Q: A methionine sits on a strand of the target, a SIMPL domain-containing protein from Gemmatimonadota, with hydrophobic helix residues nearby. How does a 70-residue minibinder meet that site?

The target is: MQIRNGVGFNVAMMFVISMVLGASQALTQQAAVPMTERTIRVTGMGEARVQPDEAQIMFAVETRGATAQAAGRENAQVMDRVIAALVSAGIPRADLETRGYALHPEYAHDEGRREPRIIGYRASNQVLLRTTQLDRAGSLIDTALGAGANRMDGISFRLRDTAAAQAAALRSAVEAARASAQTIASALGVQLGPILDASTSTDPIRPFPMMQARGEMMRSAAMDAPTPIQPGEQTVHARISLVYSIAGR

The starting binder is: MSKDRGLPVRVRFIKDEDGDVKELEIIVKNKNKESSRRFGKEAVEEFKKAKSLQELKEKLEELAEEVKKE

Predicted complex (target, then binder):
Amino acid sequence: MQIRNGVGFNVAMMFVISMVLGASQALTQQAAVPMTERTIRVTGMGEARVQPDEAQIMFAVETRGATAQAAGRENAQVMDRVIAALVSAGIPRADLETRGYALHPEYAHDEGRREPRIIGYRASNQVLLRTTQLDRAGSLIDTALGAGANRMDGISFRLRDTAAAQAAALRSAVEAARASAQTIASALGVQLGPILDASTSTDPIRPFPMMQARGEMMRSAAMDAPTPIQPGEQTVHARISLVYSIAGR
Amino acid sequence: MSKDRGLPVRVRFIKDEDGDVKELEIIVKNKNKESSRRFGKEAVEEFKKAKSLQELKEKLEELAEEVKKE
Repeated sequence: MQIRNGVGFNVAMMFVISMVLGASQALTQQAAVPMTERTIRVTGMGEARVQPDEAQIMFAVETRGATAQAAGRENAQVMDRVIAALVSAGIPRADLETRGYALHPEYAHDEGRREPRIIGYRASNQVLLRTTQLDRAGSLIDTALGAGANRMDGISFRLRDTAAAQAAALRSAVEAARASAQTIASALGVQLGPILDASTSTDPIRPFPMMQARGEMMRSAAMDAPTPIQPGEQTVHARISLVYSIAGR
Repeated sequence: MSKDRGLPVRVRFIKDEDGDVKELEIIVKNKNKESSRRFGKEAVEEFKKAKSLQELKEKLEELAEEVKKE
């Protein structure tokens, strides 16, 4: 929550007040100069490391036919069976999304680069499966294959629920900022007063670059951390800016 | 999907006349290049034995490395 500082000085208002109140404010200029408090301003950085809680598996169906209509019709029928089988296996329909329908002629490979001739048609379509049941991989794949899927086009992992990680990162940032402010106050020989302002931003979740590389070795020199990040782990970052008042002796 | 650590490979399942998978074709896309290689029954059995999606992804990455080295 940001607190809006309503600071607005109006010189014309000060003149009006002076005229009404008479001589006691006599030309003392209205010090329209803002009051300045002595403050300590700090920024804290925090992070939380989390494992992904969702996987996405892309299955595909390829079918062939002598005509485009035949290939496409068979593709639709097979895809319907794949979806129905996954739903019967306990996957909510909302966690299945079809995409990527394509229909292509197939050509004969004739020598001499003469005009190719069409020898059939191929239809393809994909279904994206989202699941938090990461330990059911074999069963889900067997179900899709048994129903007619014949290609798997990708597996990826993500964090579906980010709220707890974001809160943890922000708490860490606040603690770091408070510790910095206290250190500064102690070094200066003053006491930390009440908070005057707090503002924050939370960055989107970003994967760390993979350090182990099947060829990504160039980054080793930047790693001063005592423990490498595990594969698949994601880091959530937060920043906070705090402004404290300070008190003398 | 900036958080996506997806697998940059495709698997095509090659079935026998009984409908059982007999081979895997691993297809690796690296920007503008595709490479592929077929793997026999031993790879199929390891694929089906995976107990978790993470284990499955790791096995596919091993096969993809073999394809890339060719």

A: Every structure and binding effect here is a computed estimate that only experiments could confirm. The binder's first strand pairs with the target's, Val11 making a backbone hydrogen bond to that methionine, Met152, and Phe13 another to target Asn150. From the binder's helices, Phe47, Leu53 and Leu56 cover a hydrophobic surface that includes target Ile141, Ile155 and Phe157.

Q: What is your verdict on the binder swap P8N: a help, a hindrance, or neither?

A: A predicted hindrance. Neither proline nor asparagine holds a steady target contact from this loop position. The binder shifts, however, losing Leu53's backbone hydrogen bond to target Leu134 and bringing its Arg12 near the like-charged target Arg64, which may explain the cost.

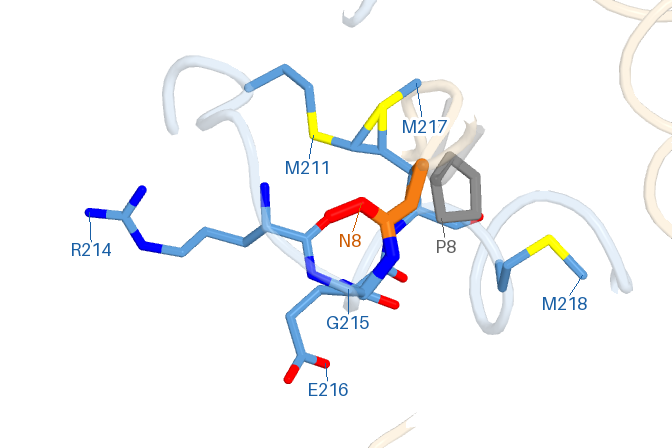
P8N is shown with target Met211, Arg214 and Met217, the old side chain in gray, the new in orange and target residues in blue. Only one of the repeated predictions is pictured each time, with dashes for its possible hydrogen bonds; the text goes by what most predictions agree on, which may be fewer bonds.

Q: Is the binder improved by F13W?

A: It appears not; modelled binding worsens. On the strand, Phe13 nestles against target Leu145, Asn150, Arg151 and Met152. With tryptophan the candidate cannot be placed reliably, perhaps because the larger ring fits that space poorly.

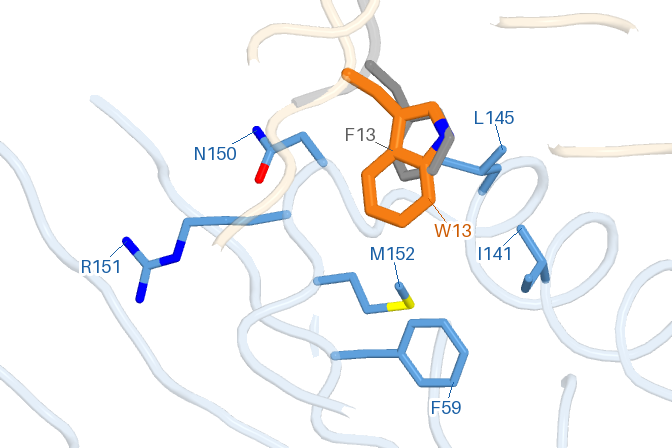
F13W is shown with target Leu145, Asn150, Arg151 and Met152.

Q: Are K48I, A50I and L60D together deleterious to binding?

A: Yes, severely so in the prediction, and no dependable pose emerges. Beforehand, Lys48 in the first helix has no steady contact, loop residue Ala50 grazes target Gly138, and Leu60 in the second helix brushes target Met152 and Ile155. A charge replacing that leucine could disrupt hydrophobic packing, but no swap can be blamed individually.

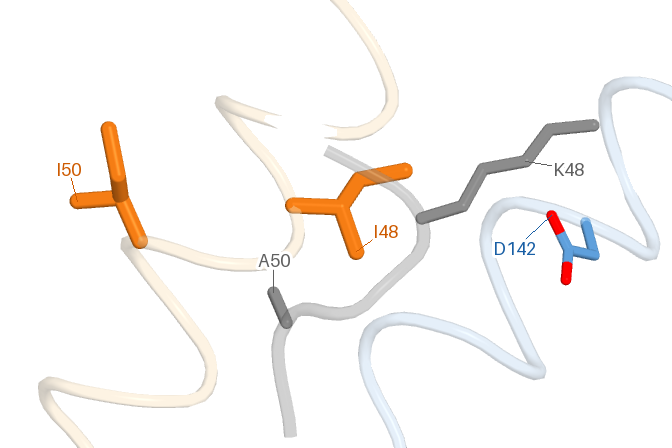
A50I and K48I are overlaid on the earlier pose, with target Asp142.

Q: Does F13H help, hinder, or do neither?

A: It is predicted to hinder greatly, leaving the binder's placement uncertain. Histidine keeps a ring but is smaller and more polar, probably a poor substitute for phenylalanine against target Leu145 and Met152.

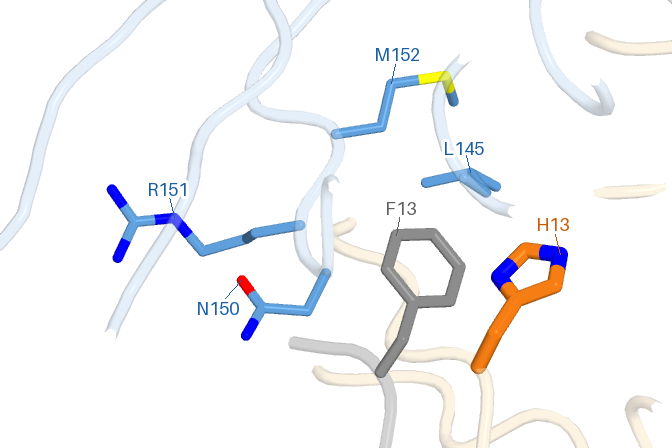
F13H appears with target Leu145, Asn150, Arg151 and Met152.

Q: Does G6L improve the binder?

A: It appears not; computed binding hardly changes. The loop glycine has no lasting contact, whereas leucine rests against target Ser156. That small polar partner may offer it little, and the starting design remains the current lead.

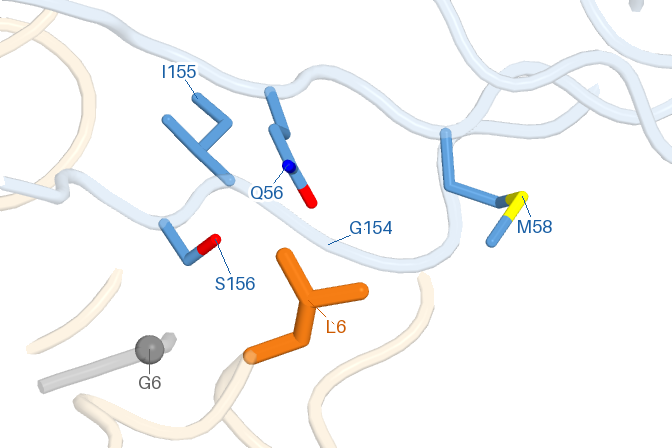
G6L appears with target Gly154, Ile155 and Ser156.

Q: Is F47R deleterious?

A: No; it is predicted to be advantageous, and this candidate becomes the current lead. In the first helix, Phe47 lies against target Ile141 and Met152. Arginine instead forms a salt bridge with target Asp142 as the pose shifts, suggesting that a charge pair beside the hydrophobic patch can repay the lost packing.

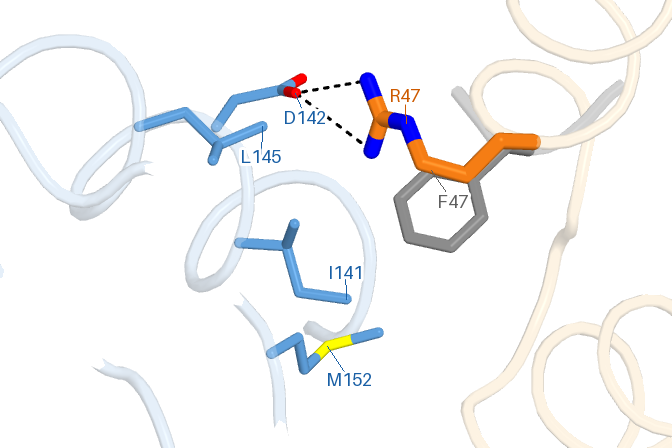
F47R is drawn with target Ile141, Asp142, Leu145 and Met152.

Q: What is your verdict on S2N, R10Y and F13K together?

A: A large predicted hindrance, with no trustworthy pose. Ser2, in a loop, has no steady contact to lose, but tyrosine cannot keep Arg10's salt bridge to target Asp153, and lysine brings charge to Phe13's hydrophobic seat. Either could contribute.

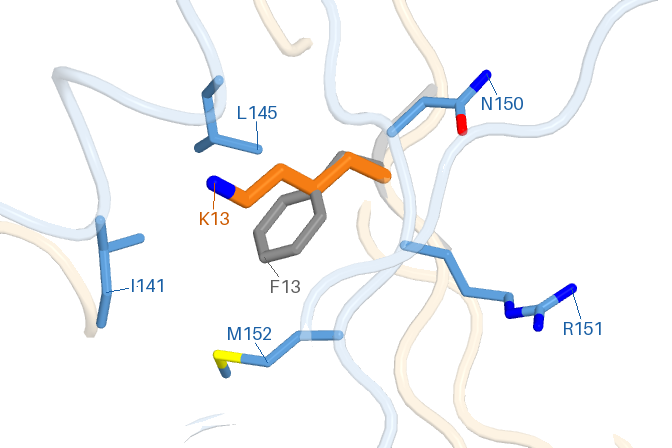
F13K is overlaid on the earlier pose, with target Ile141, Leu145 and Met152.

Q: Is the binder improved by R10L alone?

A: It appears not; predicted binding worsens. Arg10, on the strand, leans on target Arg151 and Asp153. Leucine still touches Asp153 but forms no salt bridge, and the pose moves, bringing binder Leu7 onto target Ile155. The bridge seems worth having despite the like charge of Arg151 nearby.

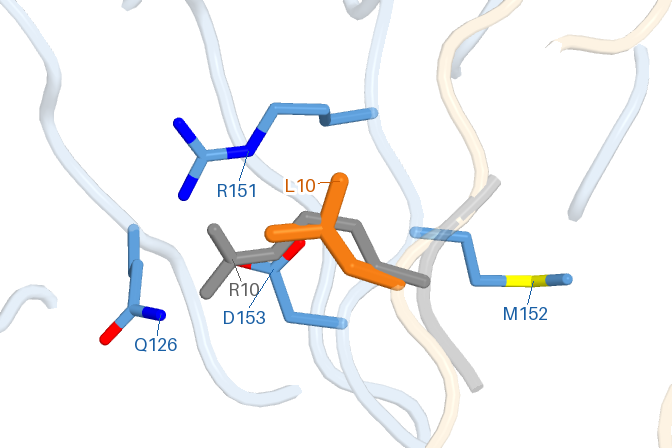
R10L is drawn with target Arg151, Met152 and Asp153.

Q: Is F13W deleterious now that the binder carries Arg47?

A: Yes, deleterious in the model. Tryptophan keeps the backbone bond to target Asn150 and most of phenylalanine's packing, but loses contact with target Met152. Binder Lys15 also loses its hydrogen bond to the backbone of target Ala149. The extra bulk may unsettle the strand.

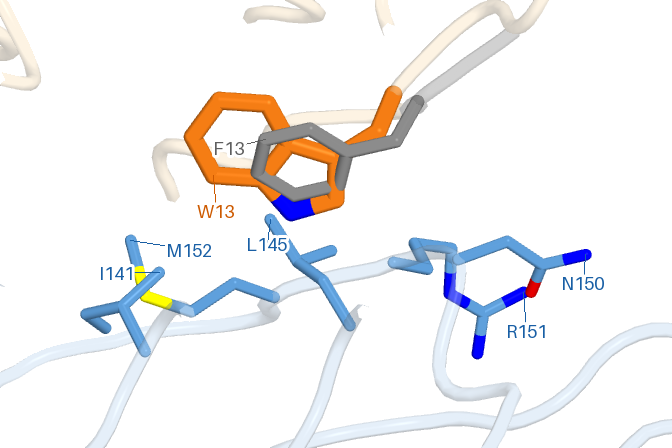
F13W appears with target Ile141, Leu145, Asn150 and Met152.

Q: Are P8N, V9P and R47F together a help, a hindrance, or neither?

A: A predicted help, and all three pass into the current lead. In a shifted pose, Asn8 now meets target Gly154 and hydrogen-bonds to the backbone of target Ile155. Pro9, like the valine before it, only skims the target strand. Phe47 gives up the salt bridge and returns to target Ile141. Since P8N alone scores worse on the starting design, context seems to matter, though the credit cannot be divided.

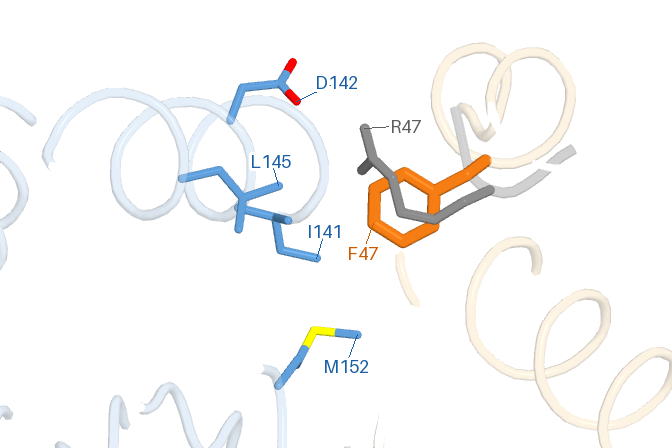
R47F is shown with target Ile141, Asp142, Leu145 and Met152.

Q: Does N8L improve the binder?

A: It appears not; computed binding worsens sharply. Leucine touches target Ile155, but its side chain cannot hydrogen-bond to that backbone as asparagine does, and binder Lys57 loses its own bond there. The double loss may matter in this particular pose.

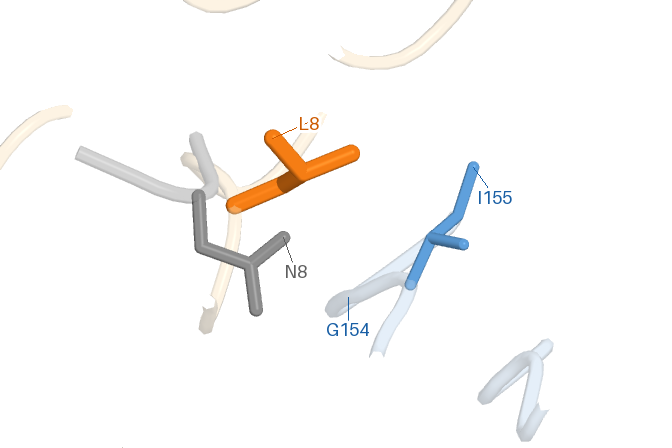
N8L is shown with target Gly154 and Ile155.

Q: Is E58N deleterious?

A: No, it is predicted to be neutral, and it is not kept. Glu58, in the second helix, only grazes target Pro231, so little seems lost when asparagine makes no steady contact.

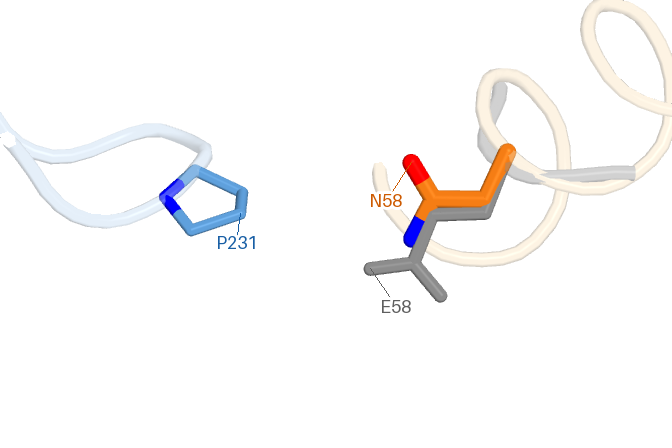
E58N appears with target Pro231.

Q: How do you judge F13Q: help, hindrance, or neither?

A: A major hindrance to expected binding, with no reliable placement. Glutamine is flexible and polar, and presumably cannot replace the flat hydrophobic face that Phe13 presents to target Leu145 and Met152.

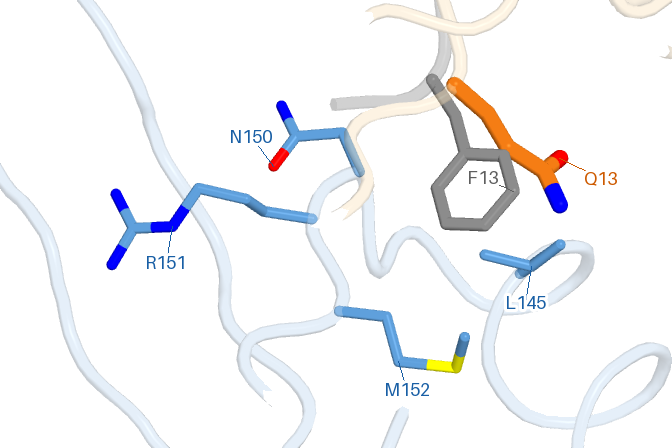
F13Q is overlaid on the earlier pose, with target Leu145, Asn150 and Met152.

Q: Is the binder improved by V11R, R12Q and K51I?

A: It appears not; modelled binding is far worse and the pose is unresolved. In the current lead, Val11 sits against target Met152, its strand neighbour Arg12 forms a salt bridge with target Glu62, and loop residue Lys51 brushes target Asp135. Putting charge beside the methionine and removing the bridge are both plausible costs, but this candidate cannot separate them.

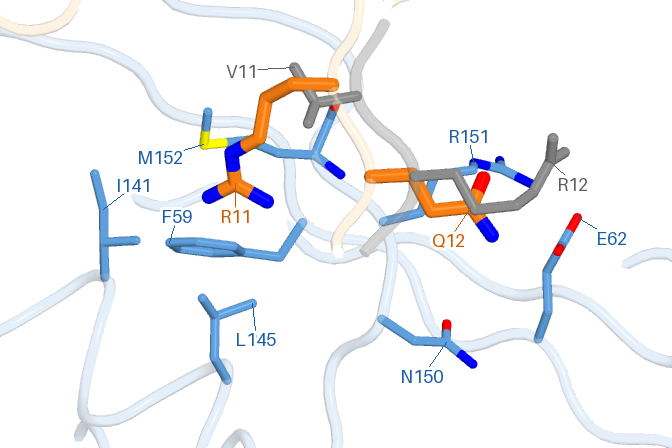
V11R and R12Q are overlaid on the earlier pose, with target Glu62, Arg151 and Met152.

Q: Is E58I harmful to binding?

A: No, it is neutral in the prediction, so the current lead stands. The faint contact with target Pro231 disappears and the pose shifts, again suggesting that this helix position contributes little.

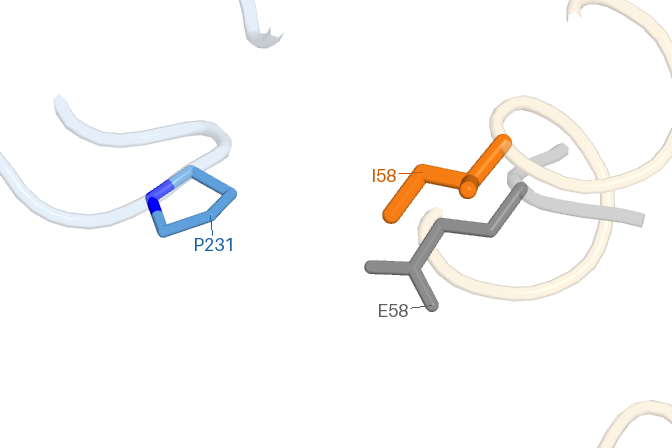
E58I is drawn with target Pro231.

Q: What is your verdict on L53A?

A: A predicted help, making this candidate the current lead. In the second helix, Leu53 touches target Ala55, Ile57, Ala137, Ile155 and Phe157. Alanine keeps only Phe157 of these, but adds packing and a backbone hydrogen bond with target Leu134. As the binder shifts, its Lys51 gains backbone bonds to target Ala137 and Gly138, and its Leu56 trades target Ile155 for Ala137. The smaller side chain probably lets the backbones draw closer.

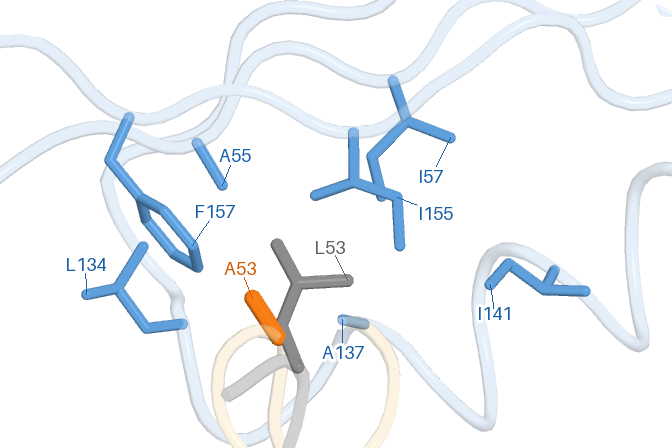
L53A is shown with target Leu134, Ala137, Ile155 and Phe157.

Q: Is N8Y deleterious?

A: No, computed binding is about the same, and Asn8 stays. Tyrosine loses the contacts with target Gly154 and Ile155, and in the altered pose binder Arg10 no longer rests on target Arg151. The contacts do not explain why this is tolerated when leucine, in the previous lead, is so costly.

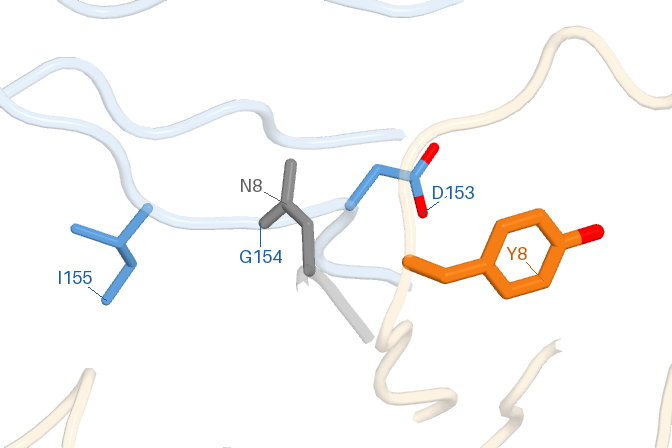
N8Y appears with target Asp153, Gly154 and Ile155.

Q: Which design comes out best overall?

A: The one carrying P8N, V9P and L53A, with Phe47 restored. Its predicted binding is far better than the starting design's, and its interface is modelled with confidence.

Its sequence is: MSKDRGLNPRVRFIKDEDGDVKELEIIVKNKNKESSRRFGKEAVEEFKKAKSAQELKEKLEELAEEVKKE

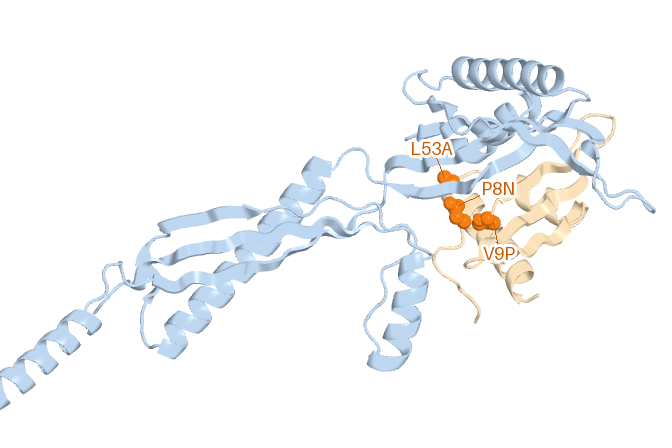
The whole final complex shows the target in pale blue, the binder in pale orange and the side chains that differ from the start as orange spheres.

Q: What does this target want from a binder?

A: The predictions favor a strand paired with target Asn150 and Met152, carrying hydrophobic Val11 and, above all, Phe13. Beside them, binder Arg10 and Arg12 supply positive partners for target Asp153 and Glu62, though only Arg10 is swapped on its own. In the preceding loop, Asn8 accompanied by Pro9 reaches the target backbone, with a value that seems to depend on the pose.

In the binder's helices, they favor a small alanine at position 53, with backbone bonds to the target helix around it, while Leu56 and Leu60 cover hydrophobic surface. Position 47 accommodates either phenylalanine for packing or arginine for a salt bridge, and positions 6 and 58 appear tolerant. They disfavor a bulkier or polar replacement for Phe13, leucine at position 8 or 10 and, less certainly because those swaps come in groups, charge at position 11 or 60.